# Tuning a minibinder against the UPF0102 protein COW36_15405

The site on this bacterial protein, COW36_15405 of the UPF0102 family, poses a mixed chemical problem. Greasy leucines lie between a helix and neighbouring strands, exposed backbone offers hydrogen bonds, and lysines, arginines and a glutamate sit close by. A binder has to cover the nonpolar surface without leaving polar groups unsatisfied.

All structures and binding changes here are computed predictions, and none has been confirmed by measurement.

Target: MSSLSETNQRKLGNTGESLARSWLESQGYVCLAQNVYTRQGELDLVMQEGETLVFVEVKLRRSARQGSPLEAITPLKQSRLIQAARYYLFKHPHQGPLRFDALGLQKQSDGTLVYTHIKNAIQSD

Starting 67-residue binder: MSLILQFLEQMLFDIIDARSDPKAQEEVLAKALAFAKKNGASESEQREMVALVQEQLDYKGKEPVEQ

This is the structural model for those sequences.
């Protein structure tokens, strides 16, 4: 069964997450979940790259400033993301590697949208 | 890339900004309909496009906009 039903697609969250999902899918990722709510926080996207389960934090940037780095995820937000990921893993066990990424979507002055993907954006001590 | 996603990519911040402005919402919806028609969407697809864009305009949660 590969005919898509309405059950696992098109729960469009906010506009940015929907675009981020589409872009990651074009890069070979598979979306496992979008807009996952936990009591510790929300997971924007849960993706899979090969055997790696990837939690992706989406950021939208209005600035046209070329090349500026994405703002780091604050320690408080990092803690909440890790706890939300633990809840997801309790419900959906995964045996392979885990990774936390950030994906920035930035509108350029010429009207185009640029995607900046930072792998391993969360460093836990 | 689907027609709805092409429109959302084009109109990302216009949609976000329109959420607090009913006149801007009407303009975004008109643009969504025009975009669908220009791209050969059936009447059913046009209604679906408008409905999906309306959903995005009605979204009450946060967008992760950096300052």
């Amino acid at each position: 069964m590969s005919s898509l039903s309405e059950t696992n697609q098109r729960k469009l969250g906010n506009t940015g997450e929907s675009l981020a999902r589409s872009w990651l899918e074009s890069q070979g990722y598979v979306c496992l979940a979008q807009n996952v709510y936990t009591r510790q926080g929300e997971l924007d996207l849960v993706m899979q790259e090969g055997e790696t389960l990837v939690f992706v934090e989406v950021k939208l940037r209005r600035s046209a400033r070329q090349g500026s780095p994405l703002e780091a995820i604050t320690p408080l937000k990092q803690s909440r993301l890790i706890q939300a990921a633990r809840y997801y893993l309790f419900k959906h066990p995964h045996q392979g590697p885990l990774r936390f990424d950030a994906l920035g979507l930035q509108k350029q002055s010429d009207g185009t949208l640029v995607y900046t993907h930072i792998k391993n954006a969360i460093q836990s001590d | 890339m689907s027609l709805i996603l092409q429109f959302l990519e084009q109109m990302l911040f216009d949609i976000i900004d329109a959420r607090s402005d009913p006149k801007a919402q009407e303009e975004v919806l008109a643009k969504a309909l025009a975009f669908a028609k220009k791209n050969g969407a059936s009447e059913s697809e046009q209604r679906e496009m408008v409905a999906l864009v309306q959903e995005q305009l009605d979204y009450k949660g946060k967008e992760p906009v950096e300052q």

In the starting model, the binder's first helix lies against the target's leucines, its third helix touches the start of the target helix, and its tail runs along the strand carrying target L60. Each step modifies the parent, meaning the best design so far. Substitutions always refer to the binder.

## Step 1: F13Y + E63D

Modelling F13Y + E63D suggests far poorer binding. Y13, in the first helix, keeps the phenylalanine's packing and adds hydrogen bonds to the backbone of target R61 and L105. In the tail, D63 loses the glutamate's hydrogen bonds to the backbone of target T15 and G16. Backbone amides at the start of a helix suit a carboxylate, and aspartate may be too short to reach them, though the pairing leaves the cause open.

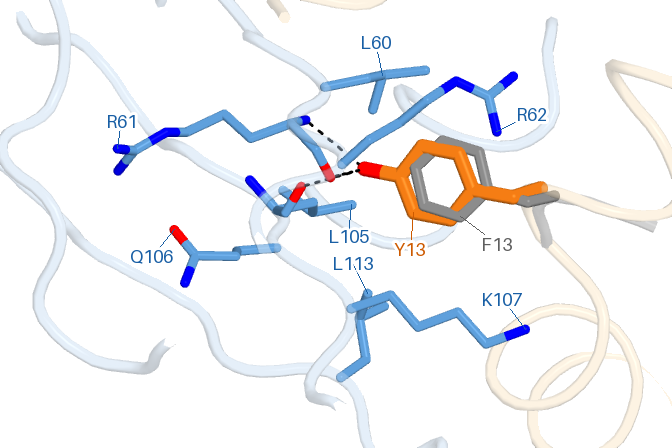
F13Y near target L60, R61, L105 and K107, with the old side chain gray, the new one orange and the target's residues blue. Only one of the repeated predictions is pictured each time, with dashes for its possible hydrogen bonds; only those that persist from model to model count as bonds in the text.

## Step 2: M49F + Q56H

Relative to the parent, M49F + Q56H strengthens the predicted association, and both are carried forward. Position 49, in the third helix, has no persistent target contact before or after. H56 gives up the glutamine's bonds to the backbone of target G13 and T15, but still hydrogen-bonds to T15 and now packs against it. A ring that does both plausibly suits threonine, although F49 could contribute indirectly.

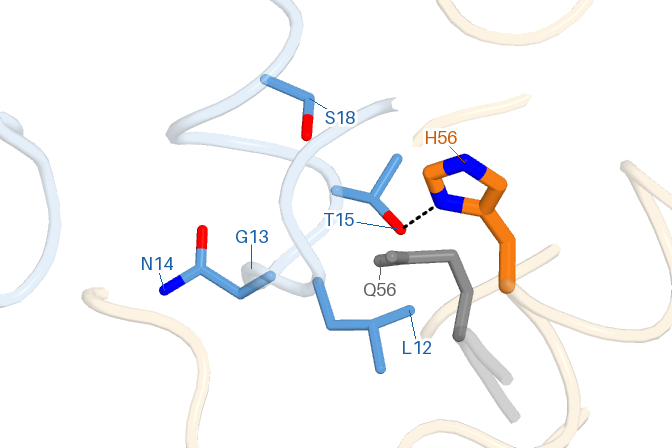
Q56H beside target G13, N14 and T15.

## Step 3: Q10P + P64E

When Q10P + P64E is modelled, the complex is destabilized. Position 10 loses its backbone hydrogen bond to target K107, and binder F13 comes away from target L60 and R61. Proline lacks an amide hydrogen and may distort the first helix. In the tail, E64 only grazes target L60, losing the proline's backbone bond there and its packing on target V58.

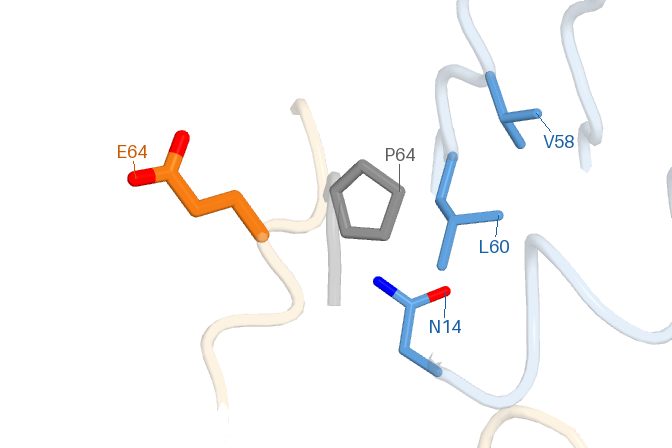
P64E near target N14, V58 and L60.

## Step 4: I15E + V65W

With I15E + V65W, predicted binding is far looser, and no reliable binding mode emerges. In the parent, I15 hardly reaches target T15, while V65 rests on target L60. A charge at 15 might disturb the binder's own helix packing, or tryptophan might crowd the tail, but there are no dependable contacts to decide between them.

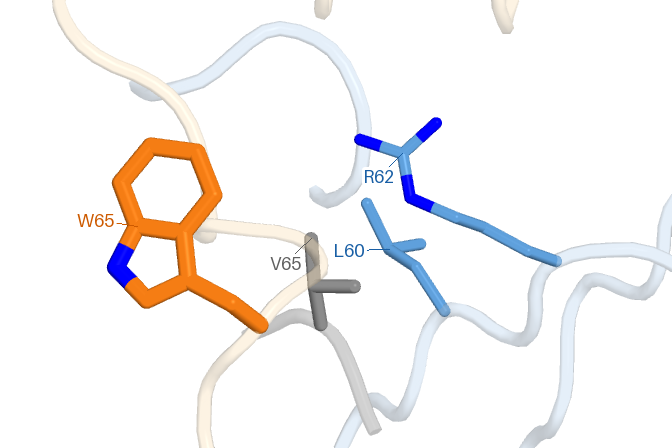
V65W near target L60 and R62, with the variant overlaid on the parent's pose.

## Step 5: E9Y + L12Y

Next to the parent, E9Y + L12Y is predicted to bind much worse, again without a trustworthy placement. Binder E9 had hydrogen-bonded to target Y115, and binder L12 had nestled among target T15, L19, L60 and L113. Two aromatic rings on this helix face may be more than the space allows.

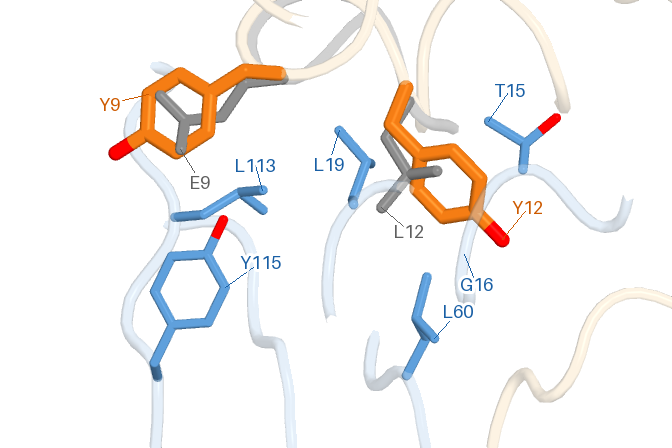
L12Y and E9Y among target T15, L19, L60, L113 and Y115.

## Step 6: L5I + P64E

For this binder, L5I + P64E is predicted to help, and it becomes the parent. I5, early in the first helix, keeps the contact with target S22 and adds target L19, so its branched shape may fit better. E64 sheds the same contacts as in step 3, while binder V65 gains packing on target R62. Since P64E appears in both steps, Q10P is the likelier culprit in the earlier loss.

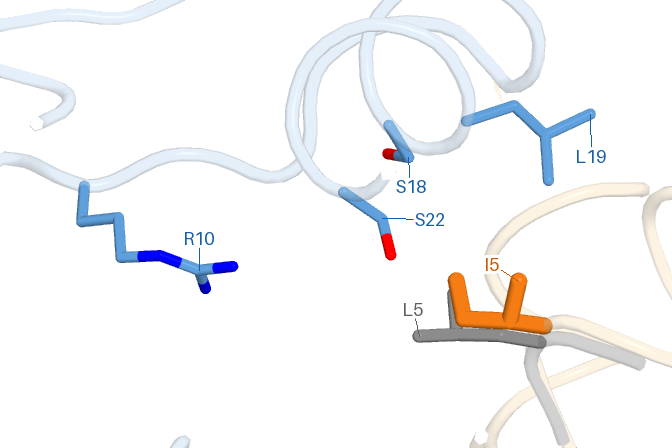
L5I against target S18, L19 and S22.

## Step 7: H56A + E66D

Modelling H56A + E66D suggests poorer binding. Alanine loses the histidine's hydrogen bond and close packing with target T15. In the tail, D66 keeps the backbone bond to target L60 but loses the salt bridges to target K59 and R61, while staying near the like charge of target E71. Either shortened side chain could account for the drop.

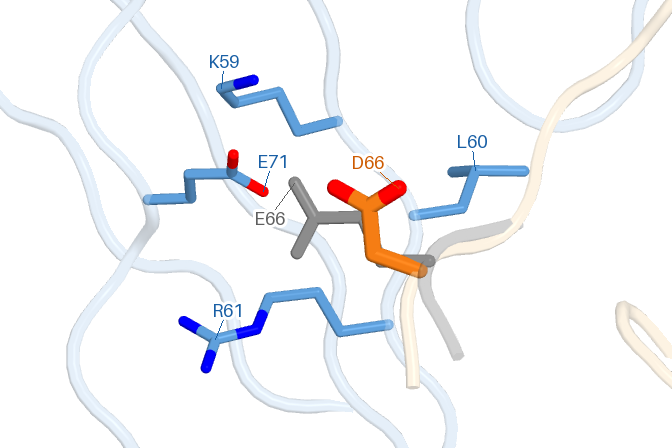
E66D near target K59, L60, R61 and E71.

## Step 8: I15N + E63G

Relative to the parent, I15N + E63G greatly weakens the predicted association, and the model cannot place the binder with confidence. Glycine removes the side chain that reached the backbone of target T15 and G16, and makes the tail more flexible. Asparagine is a second polar replacement for I15, whose role may lie within the binder's fold.

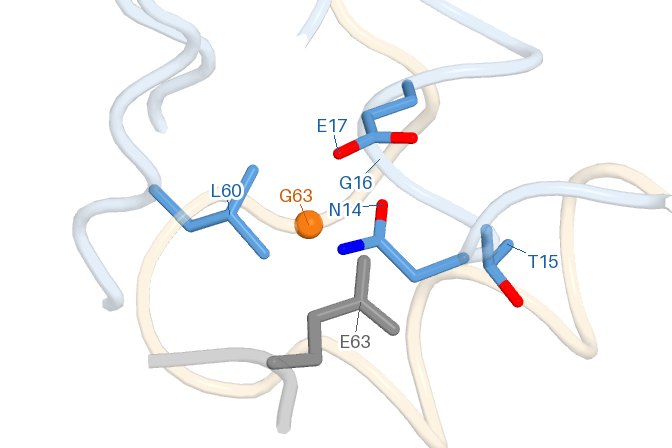
E63G near target N14, T15 and G16, with the variant superimposed on the parent's pose.

## Step 9: E63P + E66R

When E63P + E66R is modelled, the complex is strongly destabilized and the binder shifts. Neither new residue holds a lasting target contact, and binder V65 leaves target L60 and R62. Proline cannot reproduce the glutamate's hydrogen bonds, and arginine brings positive charge toward target K59 and R61, which together probably release the tail.

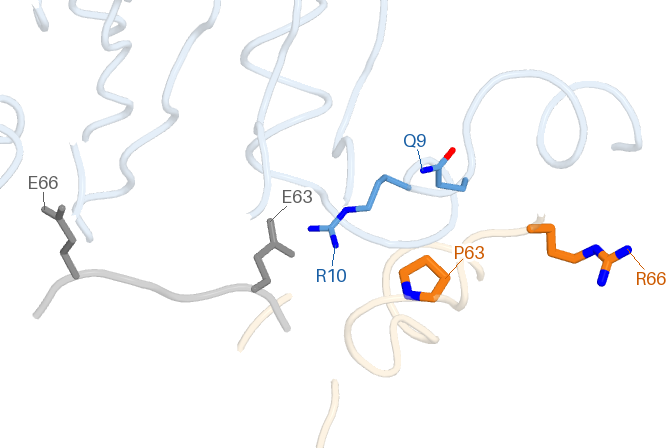
E63P and E66R with target Q9 and R10, the old binder overlaid on the new pose.

## Step 10: L12W + E64Q

L12W + E64Q is predicted to bind far more loosely, with no credible docked arrangement. E64 only brushed target L60, so that mild change is the lesser suspect. Binder L12 was surrounded by target side chains, and, as with tyrosine, a large ring there probably does not fit.

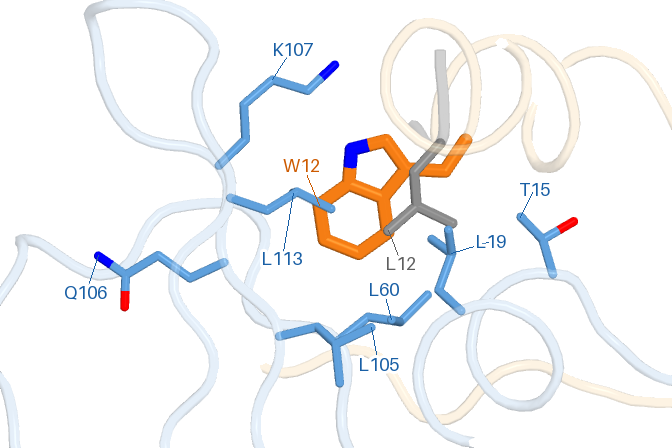
L12W among target T15, L19, L60 and L113.

## Step 11: F13E + E55K

Next to the parent, F13E + E55K is expected to bind far worse. Position 55, in the third helix, stays clear of the target. F13 had covered target L60, R61, R62 and K107, whereas E13 touches only K107. The binder moves, and E66 loses its bonds to target K59 and L60, although binder K62 finds salt bridges to target D44 and E57. Despite its charge, this basic patch seems to prefer a flat ring against its long carbon chains.

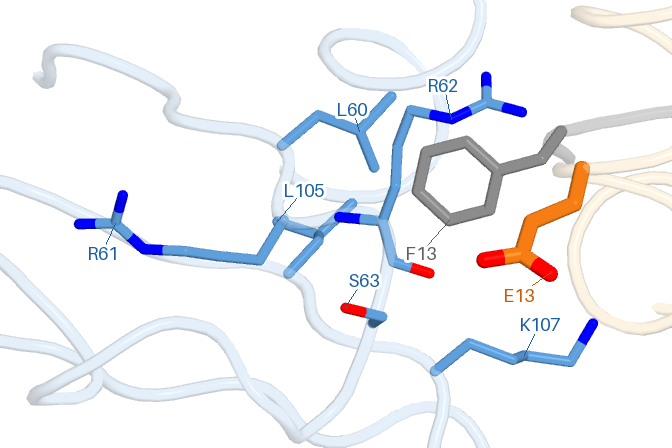
F13E near target L60, R61, R62 and K107.

## Step 12: E63T + E66W

For this binder, E63T + E66W severely hinders predicted binding. As in step 9, the binder repositions, both substituted residues lose steady contact, and binder V65 leaves target L60 and R62. No positive charge is introduced this time, which suggests that losing the glutamates' grip can dislodge the tail without added repulsion.

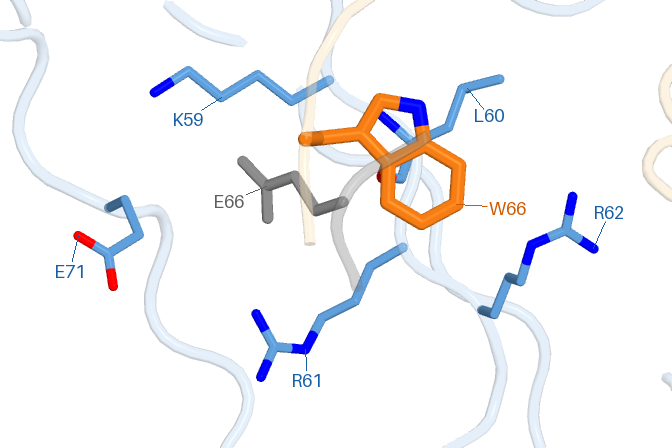
E66W near target K59, L60, R61 and E71.

## Step 13: E9D + L12V

Modelling E9D + L12V suggests essentially unchanged binding, so the parent stays. D9 keeps the hydrogen bond to target Y115 and packing on target L113, but loses its other contacts. V12 still meets target T15, L19 and L113, though not L60. This face apparently tolerates smaller side chains of similar chemistry.

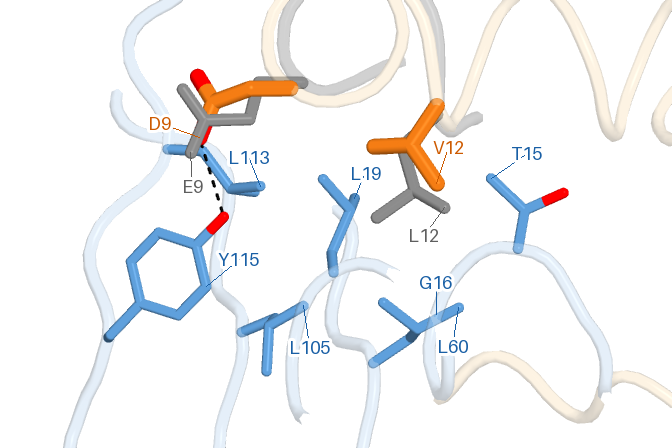
L12V and E9D near target T15, L19, L113 and Y115.

## Step 14: L12V + E66Q

Relative to the parent, L12V + E66Q barely alters the predicted association and is not kept. V12 now touches target L60 but misses L113. Q66 loses both salt bridges, yet keeps its packing on target R61 and its backbone bond to L60, adding another to R62. Neutral glutamine also removes the like-charge contact with target E71, which may offset the loss. The salt bridges therefore look dispensable here.

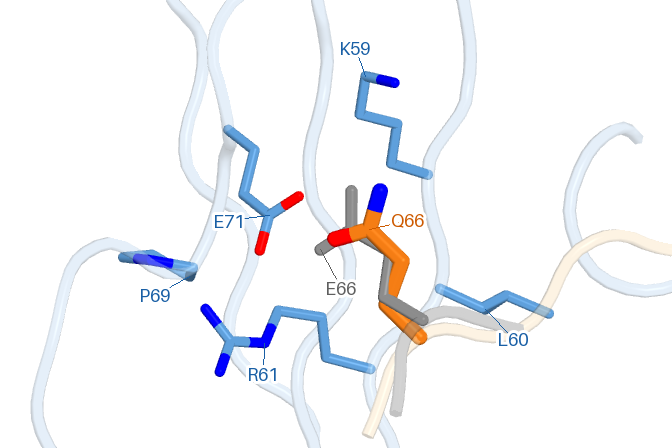
E66Q beside target K59, L60, R61 and E71.

## Step 15: L8R + H56A

When L8R + H56A is modelled, the complex is greatly destabilized. R8, in the first helix, still lies on target T15 and L19, but brings a charge to a largely nonpolar patch. A56 again loses its hold on T15, and binder I5 and L12 slip off target L19 and L60, respectively. The drop exceeds that of step 7, hinting that arginine carries its own cost.

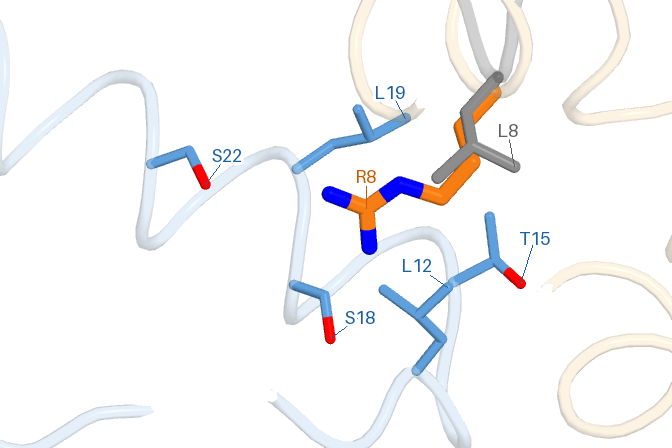
L8R near target T15, S18 and L19.

## Step 16: I15K + E63D

I15K + E63D is predicted to be a much looser binder, with no convincing placement. Lysine puts a charge where isoleucine made little target contact, and aspartate shortens the reach toward target T15 and G16. Both echo earlier losses, but neither is tested alone.

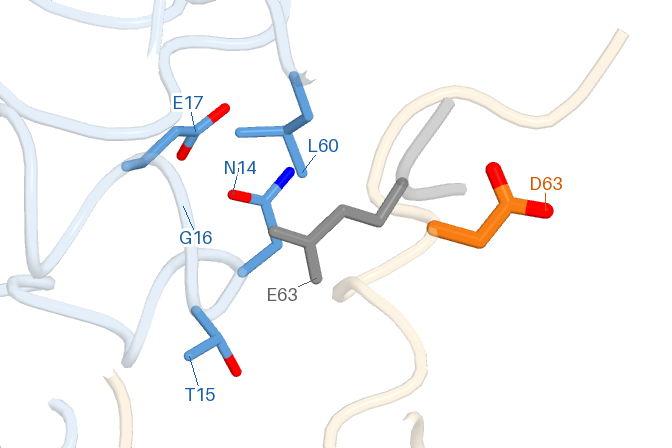
E63D near target N14, T15 and G16, with the variant overlaid on the parent's pose.

## Step 17: I5F + E64T

Next to the parent, I5F + E64T is predicted to bind far worse. F5 keeps contact with target L19 and S22 and adds S18, while T64 restores the backbone bond to target L60. The contacts look richer and do not explain the result.

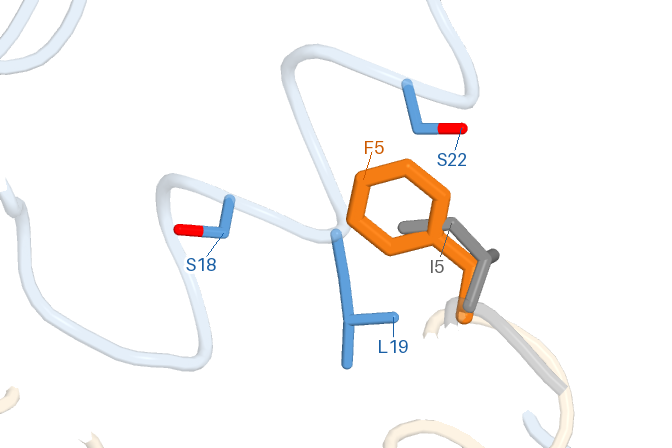
I5F against target S18, L19 and S22.

## What this target wants

The best design comes from step 6 and carries L5I + M49F + Q56H + P64E. Its modelled interface is confident, and it is predicted to bind far better than the start.

Final binder: MSLIIQFLEQMLFDIIDARSDPKAQEEVLAKALAFAKKNGASESEQREFVALVQEHLDYKGKEEVEQ

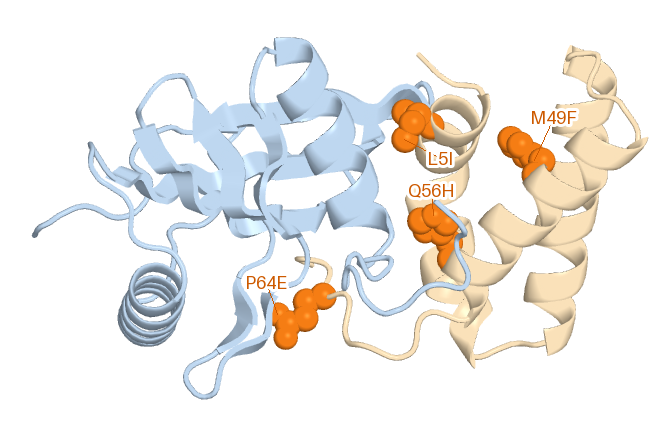
The final complex, with the target pale blue, the binder pale orange and side chains that differ from the start as orange spheres.

Because substitutions came in pairs, single-position preferences are inferences. On the binder's first helix, the predictions favor aliphatic residues over the target's leucines: isoleucine at 5, leucine at 8, and leucine or valine at 12. They also favor an acid at 9 for target Y115 and phenylalanine at 13 for the patch from target L60 to R62. Binder D17 and R19, never varied, add bonds to target R62 and T15.

In the third helix and tail, the predictions favor histidine at 56 against target T15 and, most consistently, glutamate at 63 reaching the backbone of target T15 and G16. Valine at 65 and glutamate or glutamine at 66 keep the tail along the strand at target L60.

The changes to avoid are aromatic bulk at 5, 9, 12 or 65, proline at 10, charge at 8 or 13, polar residues at 15, alanine at 56, and shortening the side chain at 63.